The target is a cupin from Pseudomonadota.

Target sequence: MNDPTNRTLAPLDTFHLNPAELVVETVRAVEGVVQQGQLSVQVLMVTEELVMLKVWRKKGLIDPSHVHQDHESVATLISGRMRNRIGDEEFVSEAGSVWRHSPGVVHSSEALEDCVQIEVKTPARKTWA

Starting binder sequence: GRVTKEELKKYDILAKIQNHDGDKYYIVEDKNGNFFAIRGDGEILPVLYEIEDDKLLLTIENEGVEMVYELPKKNFPKAYDAIEKALKAQQ

A model of the two together, with the target as the first chain:
Amino acid sequence: MNDPTNRTLAPLDTFHLNPAELVVETVRAVEGVVQQGQLSVQVLMVTEELVMLKVWRKKGLIDPSHVHQDHESVATLISGRMRNRIGDEEFVSEAGSVWRHSPGVVHSSEALEDCVQIEVKTPARKTWA
Amino acid sequence: GRVTKEELKKYDILAKIQNHDGDKYYIVEDKNGNFFAIRGDGEILPVLYEIEDDKLLLTIENEGVEMVYELPKKNFPKAYDAIEKALKAQQ
Repeated sequence: MNDPTNRTLAPLDTFHLNPAELVVETVRAVEGVVQQGQLSVQVLMVTEELVMLKVWRKKGLIDPSHVHQDHESVATLISGRMRNRIGDEEFVSEAGSVWRHSPGVVHSSEALEDCVQIEVKTPARKTWA
Repeated sequence: GRVTKEELKKYDILAKIQNHDGDKYYIVEDKNGNFFAIRGDGEILPVLYEIEDDKLLLTIENEGVEMVYELPKKNFPKAYDAIEKALKAQQ
């Protein structure tokens, strides 16, 4: 069984679901280094065009500078405090804050507290590498 | 080698997982009761497993990233039950 073309997330058949019954994925280690600032992600909904994620970030987690050429995302912070750097600007996000990552815009973040965020991404396939 | 689509049909597939990056895994049991993951392109990967209450925890390392997947029993009863049985047999 091969999936050589892309890592497209399959759209869900249902219009409604209970997140408590979904998989939660947690990064334990990267290149053999156990992560101290734990990142967990849950795929909440997938359509042909959109992916909605719930993301947990433990205090101290740093998402280093990076860029996505083929994706746009929008996010809102549900709880916690987070330092966001987007392009040349830096923001401290609090519960209720909203931000976006446009294609080609460098961004990074630091969780100043334990954070929960919702993020929506388009397109619903992985074309970033 | 990699497991082909035809060869995959010969395994007992316990669960299918797709993470937020689009990586796909089939969690399988072979005829000897061993568990492993078959990635979407057919690559065979080891899987570590444990059970915590009503959740099955699977650890898979892929391309340098070690990820833990929490699978609720309610939506993954086949995988949960097979692994629970194997863990009890090890006691």

Every structure and effect on binding described here comes from computation, not experiment.

The first variant swaps binder Lys24 to Arg and Glu66 to Lys. Lys24 grazes target Thr8, while Glu66 pairs its backbone with target Arg28 and Ala29 and rests against both. The predicted consequence is that binding worsens. Arg24 gains a hydrogen bond to the Thr8 backbone and Lys66 keeps the old contacts, so the cost may lie in placing a positive charge beside Arg28.

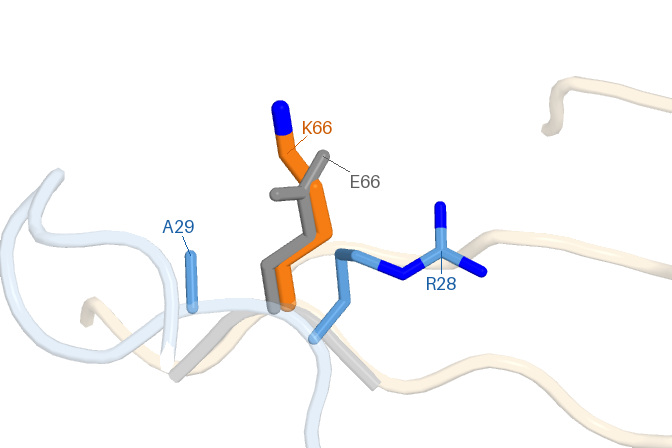
Glu66 to Lys beside target Arg28 and Ala29, with the old side chain gray, the new one orange and target residues blue. Here and below, any dashes link polar atoms that lie close in one sampled model; only those that persist from model to model count as bonds in the text.

Binder Gly22 lightly touches target Arg7 and Leu9, and Glu66 lies along target Arg28 and Ala29. Where Gly22 goes to Gln and Glu66 to Gly, predicted affinity falls steeply. No reliable pose emerges. Glycine may loosen the pairing strand, or glutamine may crowd its surroundings.

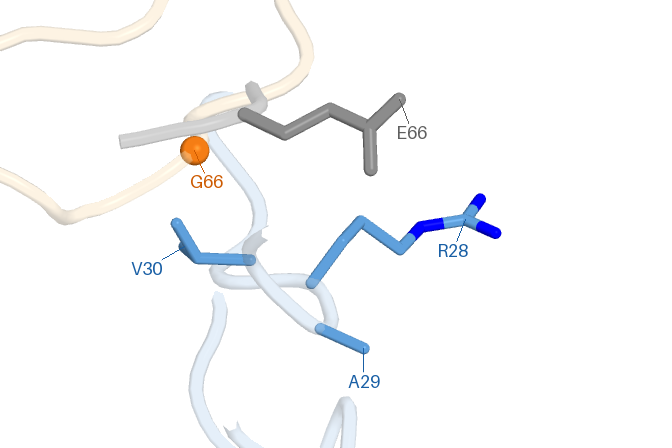
Glu66 to Gly, with target Arg28, Ala29 and Val30.

The next swaps are Glu66 to Gln, Glu70 to Leu, Leu71 to Arg and Pro72 to Leu. In that order, the original residues meet target Arg28 and Ala29, Val24, Val23, and Glu21 and Leu22. So edited, the binder is expected to bind much less strongly. Its placement is uncertain, though arginine would plausibly suit the nonpolar Val23 poorly.

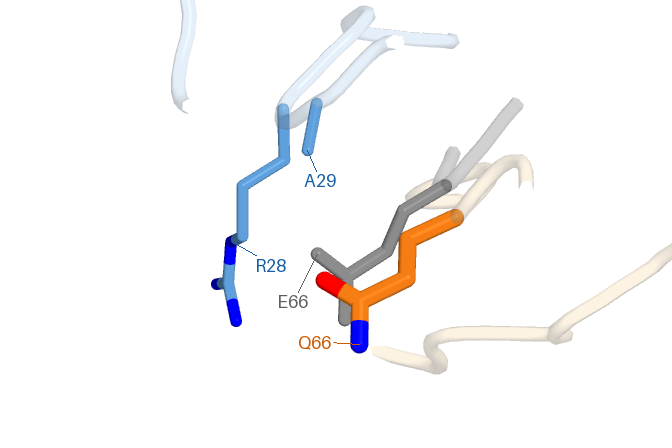
Glu66 to Gln, overlaid on the earlier pose beside target Arg28 and Ala29.

Another variant combines Glu50 to Asp, Val65 to Trp, Val68 to His and Asn75 to His. Glu50 has no lasting contact, Val65 brushes target Val27 and Ala29, Val68 pairs with target Thr26 and touches Arg28, and Asn75 bonds to the backbone of target Glu21. The computed outcome is a large decline in binding. Trp65 spreads over target Val27 through Ala29 and Gln35, His68 adds packing against Thr26, and His75 meets target Arg7. The binder shifts, perhaps to accommodate the bulk, and its Asp23 loses a salt bridge to Arg7.

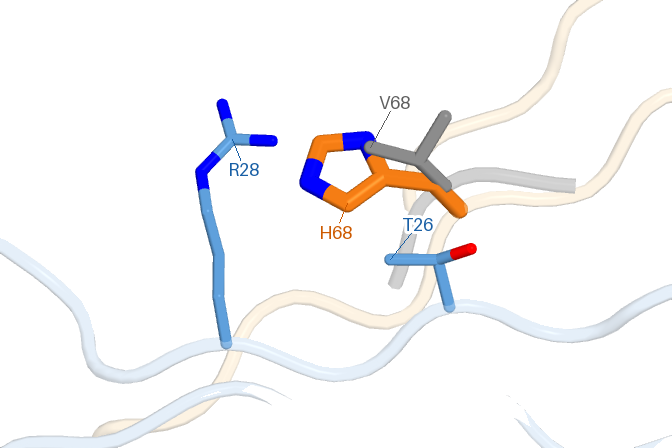
Val68 to His, with target Thr26 and Arg28.

Binder Lys5 skims target Met1, while Glu70 pairs with and leans on target Val24. Carrying Lys5 to Gln and Glu70 to Ser, the binder is predicted to bind about as well as the working design, which remains the starting sequence. Gln5 makes no lasting contact, Ser70 keeps only the backbone bond, and binder Asn19 settles against target Glu25. The glutamate side chain at position 70 appears dispensable.

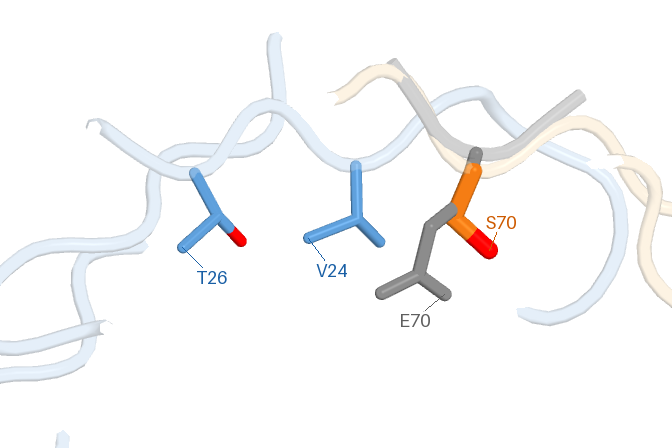
Glu70 to Ser, with target Val24 and Thr26.

Asp23 to Asn and Lys24 to Asn alter the binder's salt bridge to target Arg7 and its light touch on target Thr8. In the model, binding worsens. Asn23 turns to target Pro4, bonding to its backbone, and Asn24 has no stable partner. Binder His20 and Gln18 also lose hydrogen bonds to target Glu25 and Ala10, respectively, suggesting that the charge pair helps hold this region in place.

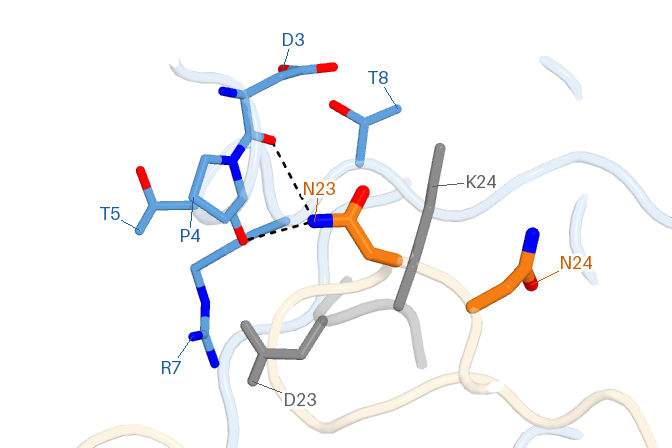
Asp23 to Asn and Lys24 to Asn, near target Pro4, Arg7 and Thr8.

Lys5 to His, Asn19 to His, Asp41 to Pro and Glu63 to Lys come together. Lys5 and Asp41 graze the target's N-terminus, Asn19 brushes target Leu9, Glu25 and Val43, and Glu63 forms a salt bridge with target Arg7. With these swaps, predicted affinity drops. His5 and Pro41 make no lasting contact, and His19 stays marginal. Lys63 gives up the bridge and approaches target Lys126, a likely source of repulsion.

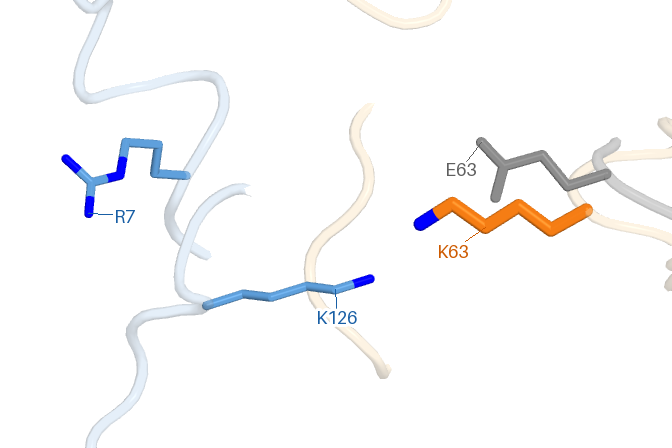
Glu63 to Lys, with target Arg7 and Lys126.

The next variant carries Ile17 to Met, Lys24 to Arg, Gly42 to Ala and Asn75 to Thr. Ile17 has no regular target partner, Lys24 and Gly42 skim target Thr8 and Met1 respectively, and Asn75 bonds to and rests on target Glu21. Edited this way, the binder is expected to bind more strongly. Arg24 hydrogen-bonds to the Thr8 backbone, Thr75 keeps the bond to Glu21, and Met17 and Ala42 lack steady contacts. Arginine's long reach toward a backbone carbonyl may help, but the same swap appeared in the unfavorable first variant and is never tested alone. All four swaps enter the working design.

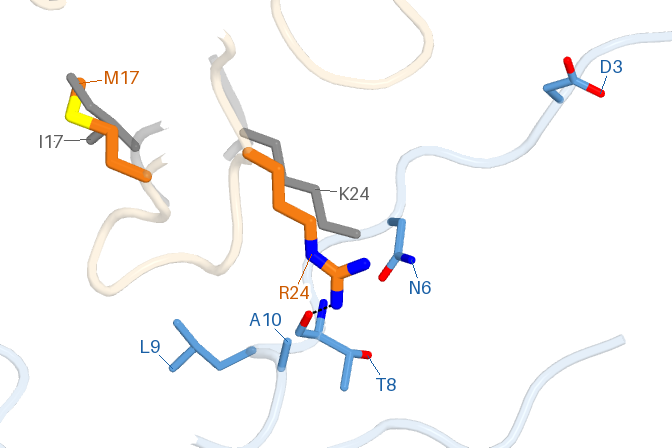
Lys24 to Arg and Ile17 to Met, near target Asn6, Thr8, Leu9 and Ala10.

Asn19 to His, Asp41 to Trp, Gly64 to Lys and Glu70 to Leu follow. Asn19 is peripheral and Asp41 now lacks a stable contact, whereas Gly64 and Glu70 pair with the backbones of target Glu31 and Val24. The predicted result is a severe decline in binding. With no dependable pose the cause is unclear, although the loop at position 64 may need glycine's flexibility.

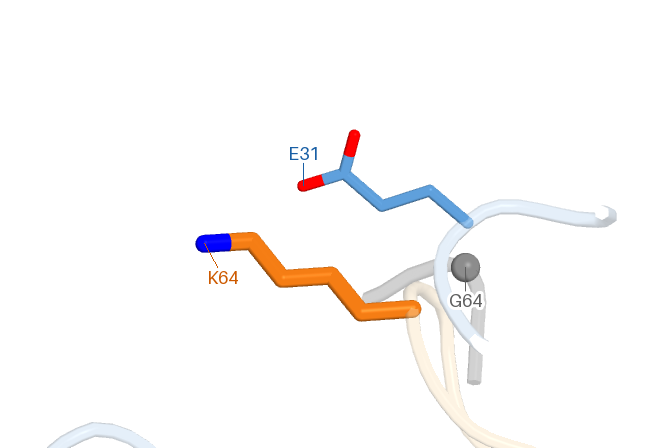
Gly64 to Lys, with target Glu31.

Binder His20 bonds to target Glu25 and touches Val41, Asp23 bridges to target Arg7, Met67 covers target Glu25 through Val27, and Pro72 meets target Glu21 and Leu22. Carrying His20 to Tyr, Asp23 to Phe, Met67 to Lys and Pro72 to Ala, the binder is modelled as binding far worse than the working design. It cannot be placed with confidence, perhaps because a charge pair and nonpolar packing are disturbed together.

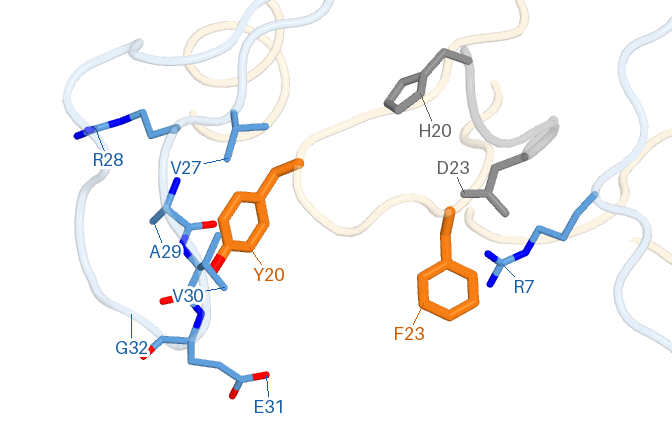
His20 to Tyr and Asp23 to Phe, overlaid on the earlier pose with target Arg7 and Val27 through Gly32.

His20 to Glu and Glu70 to Ile replace the binder's partners for target Glu25 and Val24, respectively. The computed consequence is that binding worsens greatly. No trustworthy structure results, but an acid at position 20 would probably repel Glu25, to which histidine can donate a hydrogen bond.

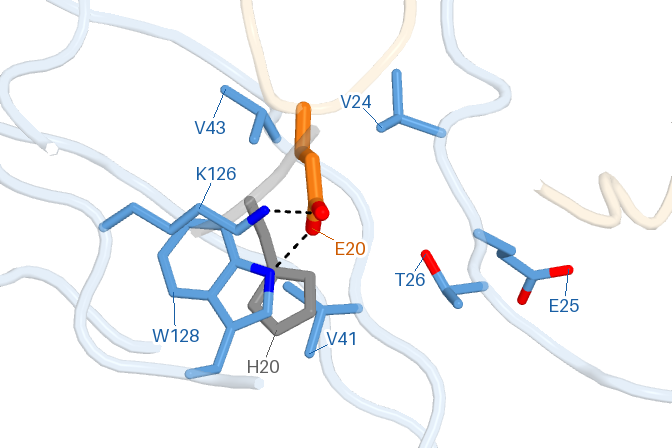
His20 to Glu, with target residues including Glu25, Val41 and Val43.

Another variant joins Gln18 to Val, Asp23 to Asn, Val65 to Tyr and Met67 to Gly. Gln18 bonds to the backbone of target Ala10, Asp23 pairs with target Arg7, Val65 grazes target Val27 and Ala29, and Met67 lies across target Glu25 through Val27. Where these swaps are made, predicted affinity plunges. The pose is unresolved; removing a hydrogen-bonding amide, a charge and methionine's packing surface could each contribute.

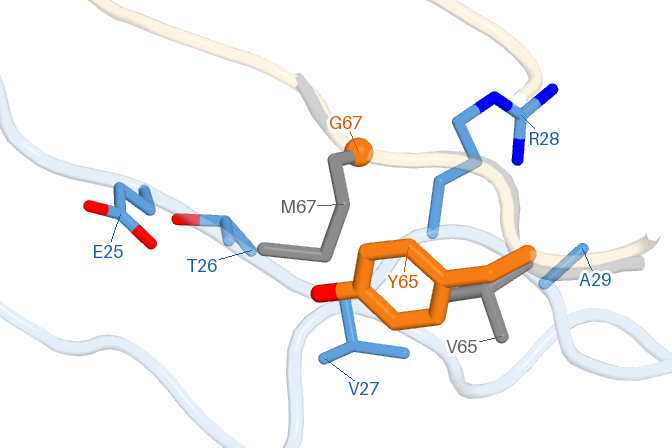
Val65 to Tyr and Met67 to Gly, overlaid on the earlier pose along target Glu25 through Ala29.

Binder Glu66 and Val68 both touch target Arg28 and pair with the target's backbone. If Glu66 is swapped to Asp and Val68 to Asn, the binder is expected to bind far less strongly. No convincing arrangement is found. Aspartate and asparagine both favor strands less than the residues they replace, which may undermine the pairing even though charge is conserved.

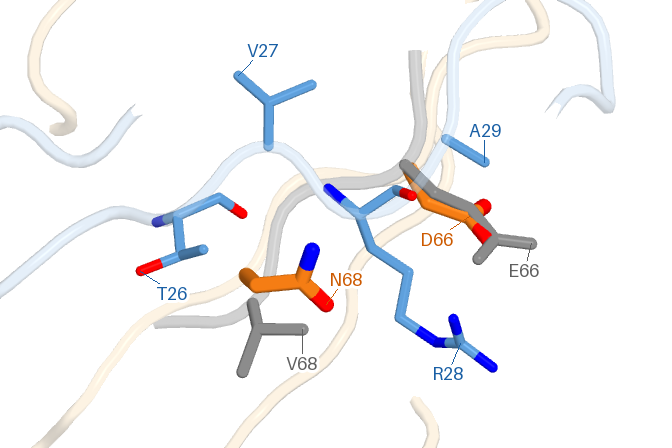
Val68 to Asn and Glu66 to Asp, overlaid on the earlier pose along target Thr26 through Ala29.

The binder next receives Asp41 to Pro and Glu70 to His. Asp41 has no persistent contact, and Glu70 pairs with and rests against target Val24. The predicted outcome is an improvement in binding. Pro41 nestles against target Pro4, while His70 keeps the Val24 contacts and adds a hydrogen bond to target Thr26. Binder Gln18 and Arg24 gain bonds to the backbones of target Thr8 and Asn6, although Glu63 loses its bridge to target Arg7. Either new ring could account for the gain, and both swaps join the working design.

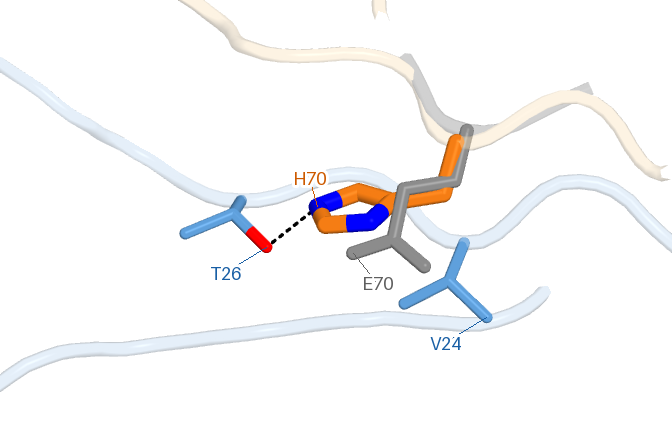
Glu70 to His, with target Val24 and Thr26.

His20 to Ser, Asp23 to Ile, Glu66 to Pro and His70 to Glu change binder residues that meet, in order, target Glu25 and Val41, Arg7, Arg28 and Ala29, and Val24 and Thr26. Carrying them, the binder is predicted to bind far worse than the working design. Ser20 keeps the Glu25 bonds without the packing, Ile23 abandons Arg7, and Glu70 lacks the Thr26 bond. Pro66, having no amide hydrogen, loses the backbone bond to Ala29, and binder Gly64 releases target Glu31. These losses probably add up.

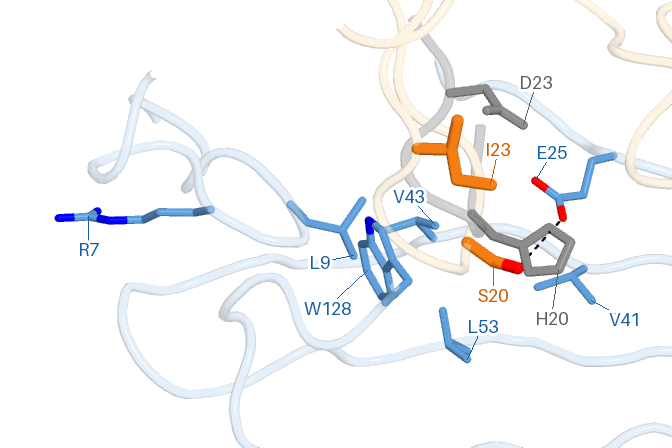
His20 to Ser and Asp23 to Ile, with target residues including Arg7, Glu25 and Val41.

Tyr26 to Phe, Glu66 to Gln, His70 to Phe and Phe76 to Leu affect the binder's contacts with, in order, target Met1, Arg28 and Ala29, Val24 and Thr26, and Val23. The modelled consequence is much weaker binding. No reliable pose shows why, though phenylalanine cannot reproduce histidine's hydrogen bond and glutamine removes a negative charge near Arg28.

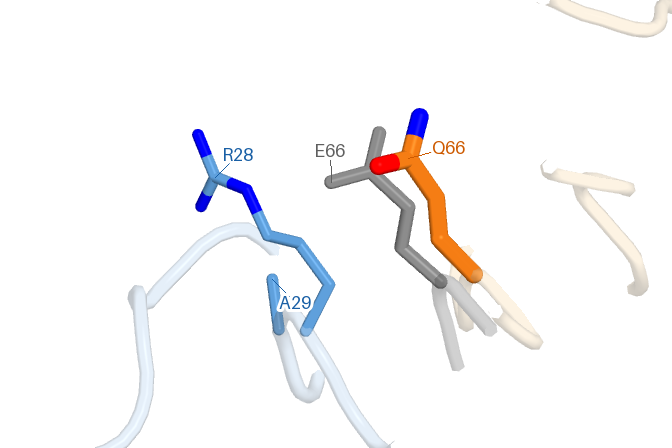
Glu66 to Gln, superposed on the earlier pose with target Arg28 and Ala29.

The best design overall carries Ile17 to Met, Lys24 to Arg, Asp41 to Pro, Gly42 to Ala, Glu70 to His and Asn75 to Thr. It is predicted to bind better than the starting binder, with a confidently modelled interface.

Final sequence: GRVTKEELKKYDILAKMQNHDGDRYYIVEDKNGNFFAIRGPAEILPVLYEIEDDKLLLTIENEGVEMVYHLPKKTFPKAYDAIEKALKAQQ

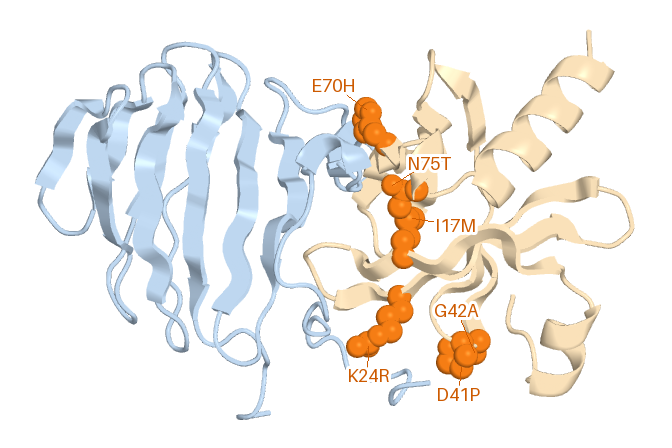
The final complex, with the target pale blue, the binder pale orange and side chains that differ from the start as orange spheres.

The predictions favor a binder strand, through positions 66, 68 and 70, that pairs with the target's backbone between Val24 and Ala29. They favor glutamate at 66 beside target Arg28: every variant replacing it fares worse, though always alongside other swaps. Strand-friendly valine suits 68, while 70 tolerates serine and, as histidine, reaches target Thr26. Binder Met67, Tyr69, Leu71, Pro72 and Phe76 supply nonpolar packing from target Glu21 to Val27.

Elsewhere, the favored binder has histidine at 20 for target Glu25, an acid at 23 for target Arg7, long hydrogen-bond donors at 18 and 24 for the backbone of the target's N-terminal loop, and proline at 41 against target Pro4. As far as combined swaps can show, the things to avoid are positive charge at binder positions 63 and 66, an acid at 20, loss of glycine at 64, aromatic bulk at 65, and poor strand formers from 66 to 68.